# Side-chain swaps in an antibody Fv modelled against an extended synaptotagmin-1 C2 domain

The starting design is an antibody Fv whose loops lie across the β-strands of its target, a C2 domain of rat extended synaptotagmin-1. All structures are computed, and every outcome reflects a prediction rather than a measured affinity.

Target: QVNSLIQTQKSSELAAALLSVYLERSEDLPLRKGTKPPSPYAILTVGETSHKTKTVSQTSAPIWEESASFLIRKPHAESLELQVRGEGTGTLGSISLPLSELLQEEQLCLDRWFALSG

Starting design: VH: QVQLQQSGPGLVKPSQTLSLTCAISGDSITTRYILWNWIRQSPSRGLEWLGRIYYRDSWRNDYALSVKSRITINPDTSKNQFSLQLNSVTPEDTAVYYCARLEIPIKNAFDIWGQGTLVTVSS VL: DIQMTQSPSSLSASVGDRVTITCRASQTVSFRLAWYQQKPGKAPKLLIYAAFILESGVPSRFSGSGSGTDFTLTISSLQPEDFATYYCQQSYSGYTFGQGTKVEIK

In silico complex, binder last:
């Protein structure tokens, strides 16, 4: 699971939207070989643009508290991809959020825990 | 409407501790997506971020590396205030000190500042 | 640390002039760039955040552009109250400010 605040703000100057993501933390990430905690970082991606967080050493519950911004031209066709990876171990979990779900919210905002697939 | 009011002495002797307080009105120090900061400004260093405090499930701090060994920022939830303490000051710590609010994730900028406090470090 | 370098350090201009100030980051800061105006004896005032979004109450003659490493603040028609020092600031990794650009009356 990851806890995140995801917001968007339209800009008439750019004929686009600004997607802002605050990635707070994760919990219950898979252990290495069942016993060792990973060293996790996250990659946030929209289209060809990505943001990589710092790596937090040896924890299944990392605290990142990082923000990323993305310029969105086709919000009805794009998704926010979040991948949690372990340094040296690969993917620990992921989620894809269609931005159309965000646009259906009255305040254009999602502030919750998101389940990772893995 | 959010306002930040600073207080504290403007003259500190070398090797002593600089101590300032920032009082918040119109917002809570525990507001989840608000970070509370100290920034200073001097002719030699310009604007320099010193550190921040904010609340999640506990109080969290981040400090600039340049002052990390000497700085402490503490909350006072009952008074809706936060403090700056900078130990072992030298004349190079002479500056105007500001507290400032930063909102995440869209702004990521200091949208509200205290009035500033000139602190002079001199014998 | 990400270094922020402003250009020019100072400029002289007349009321009505178009003024352009640039800010360069030593590495990408994405859209995490703000502009401030500061008058003597006062705290800085936020003008623009996220590289291009005007803070509430800021006149429309101010605009920001750029992303990544190169950013510009433009004042389309300089007014008497715009003579001040302007700072950029990145928030991509920590918080660092440019050295400032002083805009003076010609």
């Amino acid at each position: 699971q990851v806890n995140s605040l995801i917001q968007t703000q339209k800009s008439s100057e750019l004929a686009a939207a600004l997607l802002s993501v605050y990635l707070e933390r994760s919990e219950d990430l898979p252990l290495r070989k069942g016993t060792k905690p990973p060293s996790p970082y996250a990659i946030l991606t929209v289209g060809e643009t990505s943001h990589k967080t710092k790596t937090v050493s040896q924890t299944s519950a990392p605290i990142w508290e990082e923000s990323a911004s993305f310029l969105i031209r086709k919000p009805h066709a794009e998704s926010l991809e979040l991948q949690v990876r372990g340094e040296g171990t690969g993917t620990l979990g992921s989620i894809s959020l269609p931005l159309s779900e965000l646009l259906q919210e009255e305040q254009l905002c999602l502030d919750r825990w998101f389940a990772l697939s893995g | 409407q959010v306002q930040l009011q600073q207080s504290g002495p403007g003259l500190v002797k070398p090797s002593q501790t600089l101590s300032l307080t920032c009082a918040i009105s119109g917002d809570s120090i525990t507001t989840r997506y608000i970070l509370w900061n100290w920034i200073r400004q001097s002719p030699s260093r310009g604007l320099e971020w010193l550190g921040r405090i904010y609340y999640r499930d506990s109080w969290r701090n981040d400090y600039a590396l340049s002052v990390k060994s000497r700085i402490t920022i503490n909350p006072d939830t009952s008074k809706n205030q936060f403090s700056l303490q900078l130990n072992s000051v030298t004349p190079e710590d002479t500056a105007v000190y500001y507290c400032a609010r930063l909102e995440i994730p869209i702004k990521n900028a200091f949208d509200i500042w205290g009035q500033g406090t000139l602190v002079t470090v001199s014998s | 640390d990400i270094q922020m370098t402003q250009s020019p350090s100072s400029l002289s201009a007349s009321v009505g002039d178009r003024v352009t100030i640039t800010c360069r980051a030593s590495q990408t800061v994405s859209f995490r760039l703000a502009w401030y105006q500061q008058k003597p004896g006062k705290a800085p005032k936020l003008l623009i955040y996220a590289a291009f979004i005007l803070e509430s109450g800021v006149p429309s003659r101010f605009s920001g552009s750029g992303s990544g490493t190169d950013f510009t603040l433009t004042i389309s028609s300089l007014q008497p109250e715009d003579f001040a020092t302007y700072y950029c600031q990145q928030s991509y990794s920590g918080y660092t400010f440019g050295q400032g650009t002083k805009v003076e009356i010609k």

Numbering is sequential along each chain rather than by an antibody scheme. Binder residues are marked VH or VL; unmarked residues are the target's.

CDR-H1 and CDR-H2 meet a charged patch, where VH Arg32, VH Asp57 and VH Arg60 form salt bridges with Glu24, Arg25 and Glu65, respectively. CDR-H3 rests on Leu5, Gln7, Ser20 and Tyr22. VL Arg32 hydrogen-bonds to the Ser67 backbone, while VL Phe31 and VL Phe52 cover Leu71 and Leu14.

## Round 1

VH isoleucine 106 to glutamine with VL arginine 32 to lysine looks like an improvement in the prediction. In CDR-H3, VH Gln106 still packs against Gln7 but leaves Ser20. In CDR-L1, VL Lys32 keeps the hydrogen bond to the Ser67 backbone. Glutamine may suit its polar surroundings, though the contacts show no clear gain. Both swaps enter the running best.

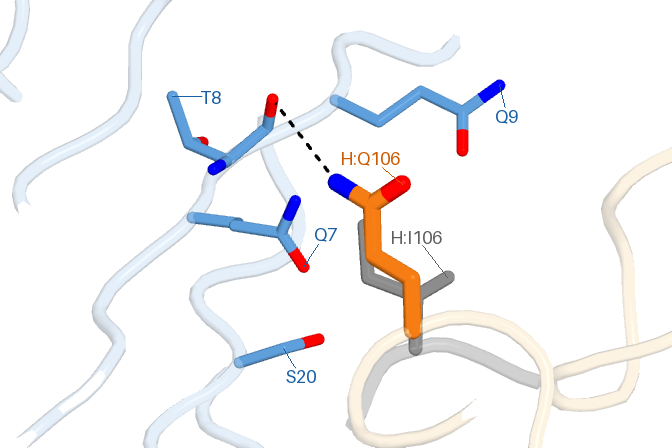
VH isoleucine 106 to glutamine near Gln7, Gln9 and Ser20, with the old side chain gray, the new one orange and target residues blue. In every panel, a dashed line is a polar contact in that particular model; the text goes by what most predictions agree on, which may be fewer bonds.

## Round 2

With VH arginine 60 to histidine, VH proline 105 to glutamine and VL isoleucine 53 to serine, the predicted interaction is greatly weakened. No reliable pose emerges. The original side chains supply a salt bridge to Glu65, packing on Leu5, Ser20 and Tyr22, and packing on Gln9, respectively; any of these could matter. The running best stands.

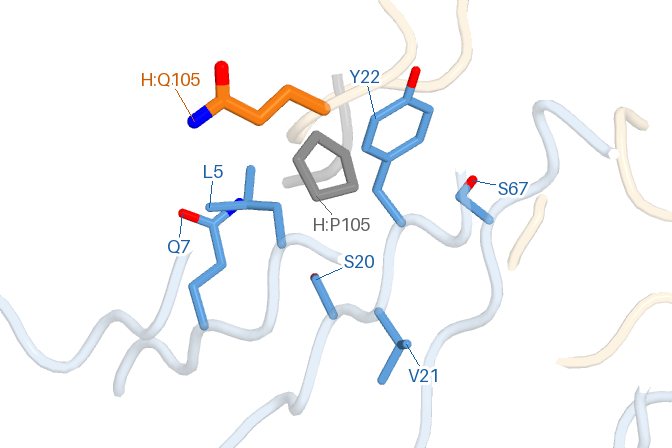
VH proline 105 to glutamine near Leu5, Ser20 and Tyr22.

## Round 3

Computationally, the binder carrying VH arginine 60 to lysine and VH glutamine 106 to tyrosine binds unfavorably compared with the running best. VH Tyr106 reaches Gln9 as well as Gln7. However, VH Lys60, positive but shorter than arginine, makes no lasting contact, and Glu65 also loses its VH Arg56 salt bridge and VH Tyr54 packing. These losses probably outweigh the gain, and neither swap is kept.

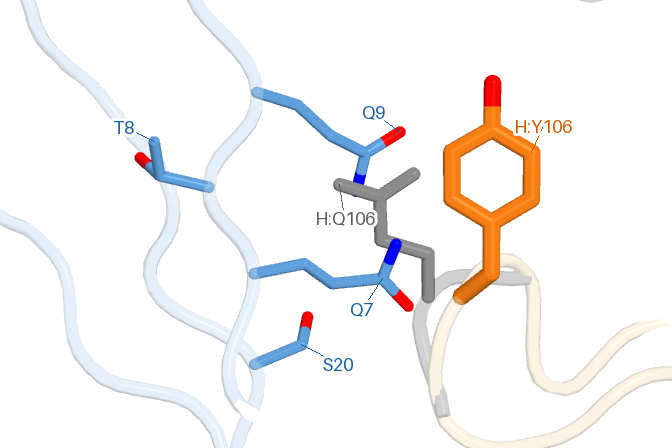
VH glutamine 106 to tyrosine near Gln7 and Gln9.

## Round 4

VH glutamine 106 to phenylalanine, VL serine 30 to aspartate and VL lysine 32 to glutamate together look like a large step backward in the model. The Fv cannot be placed with confidence. Glutamate cannot donate the hydrogen bond that lysine offers the Ser67 backbone, and two nearby acids in CDR-L1 may compound the problem. All three are dropped.

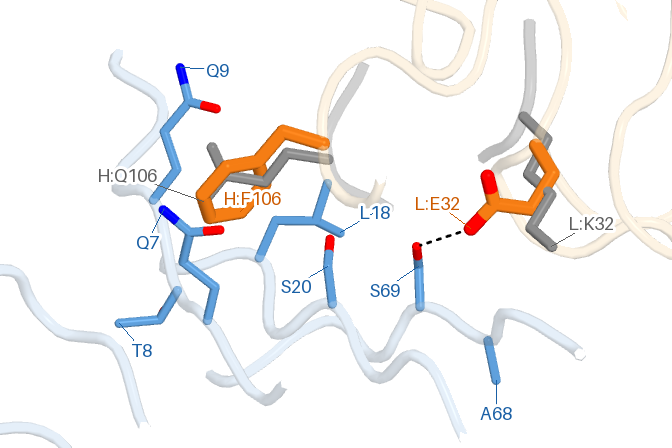
VH glutamine 106 to phenylalanine and VL lysine 32 to glutamate, with Gln7, Gln9, Ala68 and Ser69.

## Round 5

In the variant with VH tyrosine 54 to asparagine and VH arginine 56 to lysine, the predicted interaction is much weaker. In the running best, both CDR-H2 residues engage Glu65, and VH Arg56 also hydrogen-bonds to Tyr22. The shorter replacements may not sustain this network, but the pose is too uncertain to tell. Both are discarded.

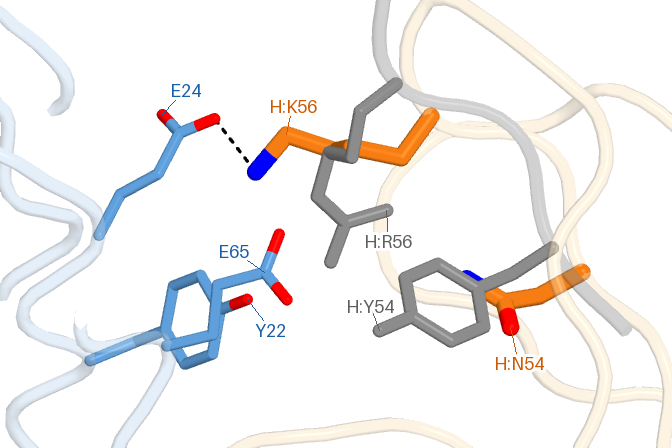
VH tyrosine 54 to asparagine and VH arginine 56 to lysine beside Tyr22, Glu24 and Glu65.

## Round 6

The binder carrying VH aspartate 57 to glutamate and VL phenylalanine 52 to tyrosine is computed to bind less favorably than the running best. VH Glu57 preserves the Arg25 salt bridge. In CDR-L2, VL Tyr52 retains Leu14 but loses Ser11 and Leu18, perhaps because its hydroxyl suits this leucine-rich patch poorly. VH Gln106 gains a hydrogen bond to Gln9, while VH Arg56 loses Glu65. Neither swap is retained.

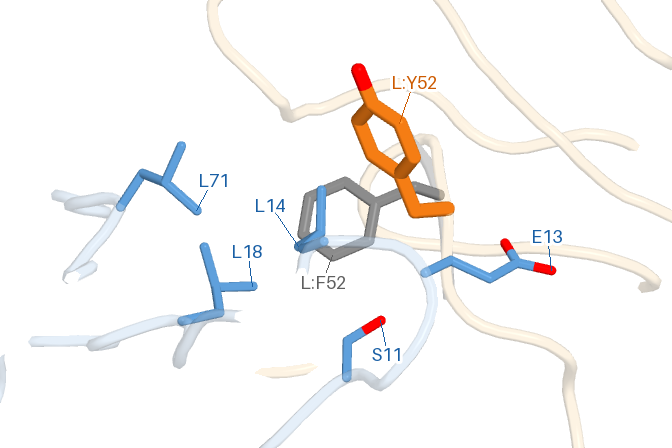
VL phenylalanine 52 to tyrosine near Ser11, Leu14 and Leu18.

## Round 7

The mutant combining VH arginine 32 to proline, VH arginine 60 to asparagine and VL tyrosine 49 to asparagine looks like a major predicted setback. No dependable pose is found. It gives up the charges that pair with Glu24 and Glu65, plausibly a heavy cost, and the framework tyrosine that hydrogen-bonds to Gln9. The running best is unchanged.

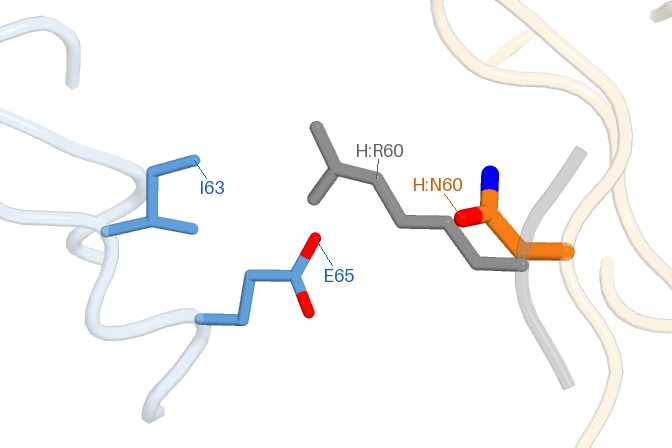
VH arginine 60 to asparagine near Ile63 and Glu65.

## Round 8

With VH tyrosine 33 to glutamate and VL phenylalanine 52 to tyrosine, the modelled interaction is sharply weakened. The binding position is unresolved. VH Tyr33, in CDR-H1, packs on Leu5 and Tyr22 and hydrogen-bonds to Asp111, which would likely repel a glutamate. VL Tyr52 still allows a pose in round 6, casting suspicion on the new acid. Both are rejected.

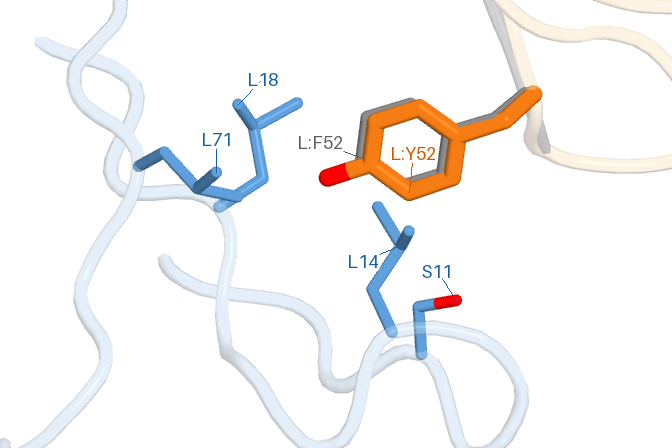
VL phenylalanine 52 to tyrosine, laid onto the earlier design's pose, near Leu14, Leu18 and Leu71.

## Round 9

Computationally, the binder carrying VH glutamine 106 to phenylalanine, VL valine 29 to isoleucine and VL lysine 32 to glutamate binds less well than the running best. VH Phe106 packs on Gln7 and Gln9, and VL position 29 has no consistent contact either way. VL Glu32 trades the Ser67 backbone for a hydrogen bond to Ser69, and the VH Arg56 bridge to Glu65 disappears. The milder loss suggests that VL Asp30 adds to the damage in round 4. Nothing is carried forward.

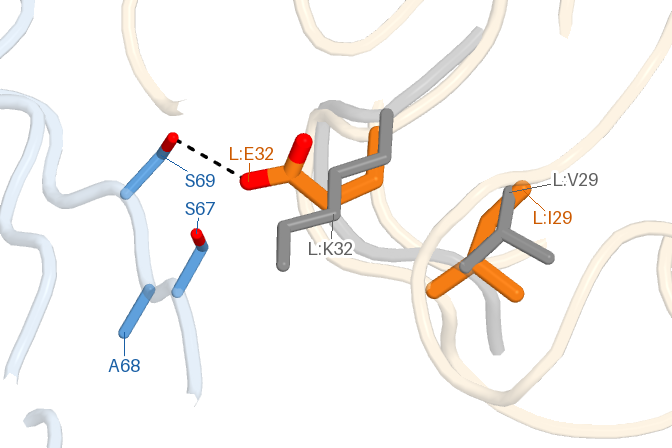
VL lysine 32 to glutamate and VL valine 29 to isoleucine, with Ser67, Ala68 and Ser69.

## Round 10

VH leucine 35 to isoleucine, VL phenylalanine 31 to tyrosine and VL lysine 32 to glutamine together look like a predicted improvement. VH Ile35 only grazes Glu65, and VL Tyr31 maintains packing on Leu71. VL Gln32 packs on Ala68 and hydrogen-bonds to the backbone at Ser67 and Ser69; an amide, being both donor and acceptor, plausibly suits exposed strand backbone. Elsewhere, VL Ser30 bonds to the Ser69 backbone and VH Arg60 pairs with Glu24, although VH Tyr54 loses its hydrogen bond to Glu65. All three swaps join the running best.

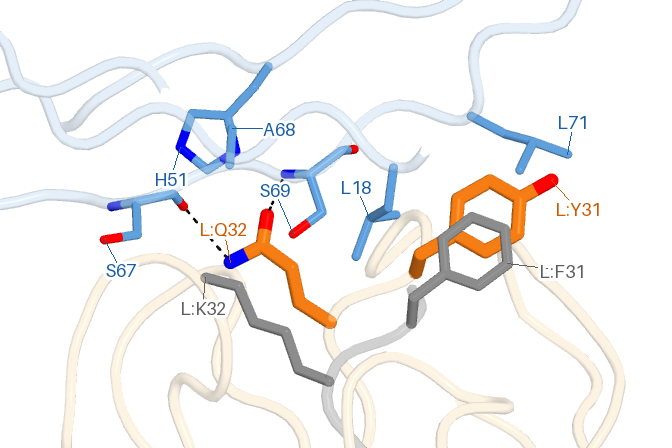
VL lysine 32 to glutamine and VL phenylalanine 31 to tyrosine near Ser67, Ala68, Ser69 and Leu71.

## Round 11

In the variant with VL glutamine 32 to tyrosine and VL tyrosine 49 to leucine, the predicted interaction is severely weakened. VL Tyr32 merely brushes Ser67 through Ser69, forfeiting the backbone hydrogen bonds, a likely cause. VL position 49 scarcely reaches Gln9 before or after. CDR-H3 gains contacts with Val21 and Gln9, but CDR-H2 loses contacts with Glu24 and Glu65. Both swaps are dropped.

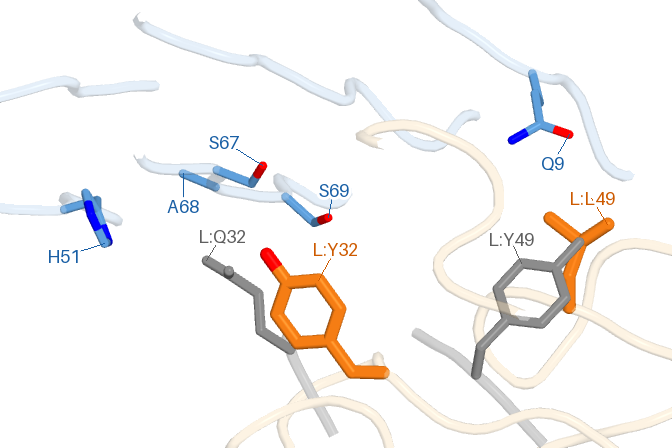
VL glutamine 32 to tyrosine and VL tyrosine 49 to leucine, with Gln9, Ser67, Ala68 and Ser69.

## Round 12

The binder carrying VH arginine 60 to histidine and VL phenylalanine 52 to leucine is predicted to bind unfavorably relative to the running best. The largely neutral VH His60 hydrogen-bonds to Glu65 instead of pairing with Glu24. VH Arg56 shifts its salt bridge from Glu65 to Glu24, which may leave Glu65 poorly compensated. VL Leu52 keeps Leu14 but exchanges Ser11 and Leu18 for Leu71. Neither swap is adopted.

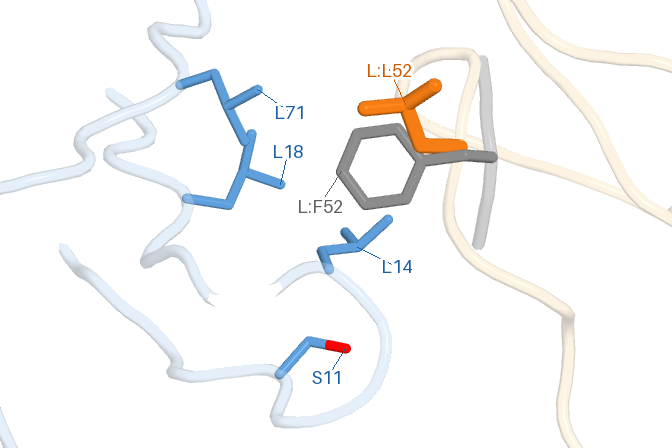
VL phenylalanine 52 to leucine among Ser11, Leu14, Leu18 and Leu71.

## Round 13

VH tyrosine 33 to asparagine with VH tyrosine 54 to lysine looks like a step forward in the model. VH Asn33 gives up Tyr22 and Asp111 and only skims Leu5. VH Lys54 packs on Tyr22 and adds a salt bridge to Glu65, where tyrosine only packed. VH Arg52 also pairs with Glu65, while VH Arg56 moves to Glu24 and Asn3. Better charge matching probably offsets the lost aromatic contacts, though neither swap is tested alone. Both enter the running best.

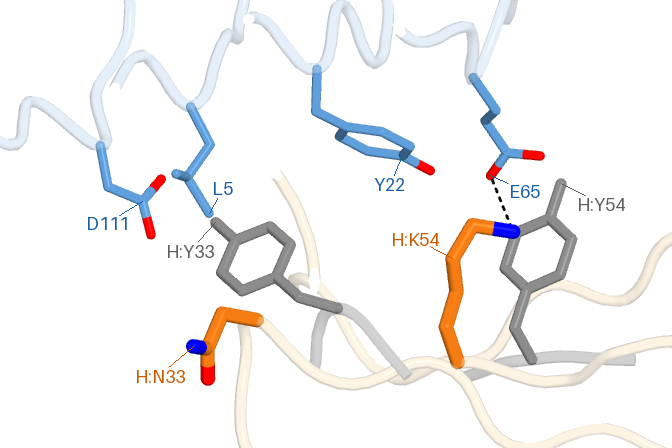
VH tyrosine 33 to asparagine and VH tyrosine 54 to lysine near Leu5, Tyr22, Glu65 and Asp111.

## Round 14

With VH proline 105 to isoleucine and VL phenylalanine 52 to serine, the computed interaction is weakened. VH Ile105 preserves proline's packing and adds a backbone hydrogen bond to Ser20, but VH Gln106 leaves Gln7 and VH Asn108 loses its bond to Ser67. The small VL Ser52 no longer covers Leu14. Lost hydrophobic contact or a less rigid CDR-H3 could be responsible. The running best stands.

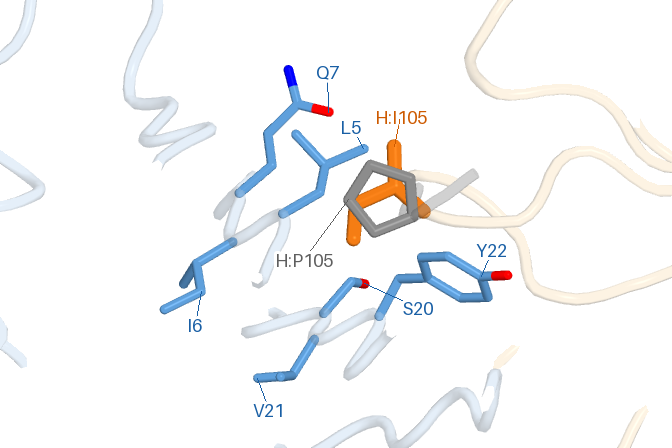
VH proline 105 to isoleucine over Leu5, Gln7, Ser20 and Val21.

## Round 15

Computationally, the binder carrying VH arginine 60 to tyrosine, VH proline 105 to leucine and VL tyrosine 92 to phenylalanine binds far less favorably than the running best. VH Tyr60 packs on Ile63 and Glu65 but cannot form the Glu24 salt bridge, although VH Lys54 gains one. VH Leu105 bonds to Ser20 through the backbone yet loses packing on Ser20 and Val21. In CDR-L3, VL Phe92 preserves the His51 contact, so the VH swaps are likelier causes. None is kept.

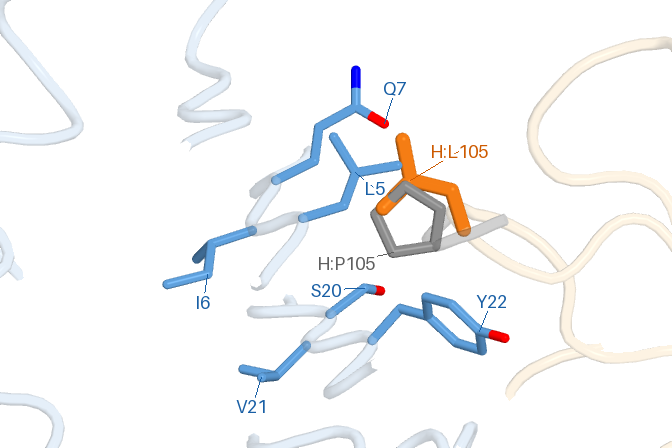
VH proline 105 to leucine over Leu5, Gln7, Ser20 and Val21.

## Round 16

VH isoleucine 35 to glutamate with VH glutamine 106 to phenylalanine looks like a step backward in the prediction. VH Glu35 loses a faint contact with Tyr22 and brings negative charge toward an acidic face. VH Phe106 keeps Gln9 but exchanges Gln7 for Leu18, and VH Lys54 stops packing on Glu65. Either swap could account for the decline, and both are dropped.

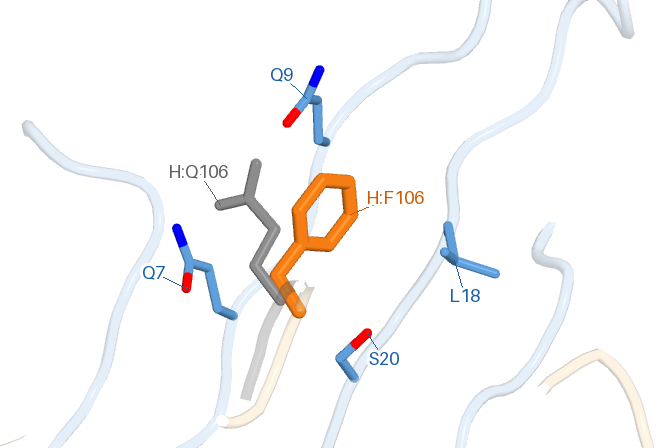
VH glutamine 106 to phenylalanine near Gln7, Gln9 and Leu18.

## The final design and what the target favors

The best design overall comes from round 13 and carries VH Asn33, Ile35, Lys54 and Gln106, with VL Tyr31 and Gln32. It is predicted to bind far better than the start, with moderate confidence in the modelled interface.

Final design: VH: QVQLQQSGPGLVKPSQTLSLTCAISGDSITTRNIIWNWIRQSPSRGLEWLGRIKYRDSWRNDYALSVKSRITINPDTSKNQFSLQLNSVTPEDTAVYYCARLEIPQKNAFDIWGQGTLVTVSS VL: DIQMTQSPSSLSASVGDRVTITCRASQTVSYQLAWYQQKPGKAPKLLIYAAFILESGVPSRFSGSGSGTDFTLTISSLQPEDFATYYCQQSYSGYTFGQGTKVEIK

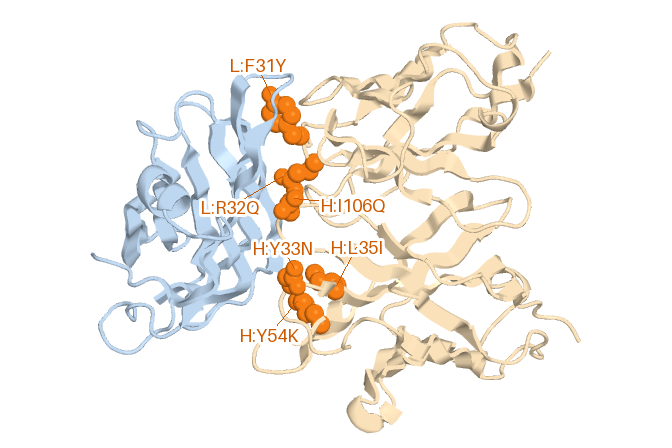
The whole final complex, with the target pale blue, the binder pale orange and side chains that differ from the start as orange spheres.

Every round combines swaps, so preferences at single positions remain inferences. The predictions favor long, positive side chains facing the acidic patch: VH Arg52 and VH Lys54 at Glu65, VH Arg56 and VH Arg60 at Glu24, and VH Arg32 and VH Arg56 at Asp111. VH Asp57 answers the nearby Arg25.

On the strands, they favor a compact VH Pro105 over Leu5, Gln7, Ser20 and Val21, a polar VH Gln106 against Gln7 and Gln9, and an amide at VL position 32 for the Ser67 and Ser69 backbone. Aromatic rings at VL positions 31 and 52 cover Leu71 and Leu14.

The predictions disfavor variants that replace VH Arg60, VH Pro105 or VL Phe52, put an aromatic ring at VH position 106 or VL position 32, or introduce acids into CDR-H1 or CDR-L1.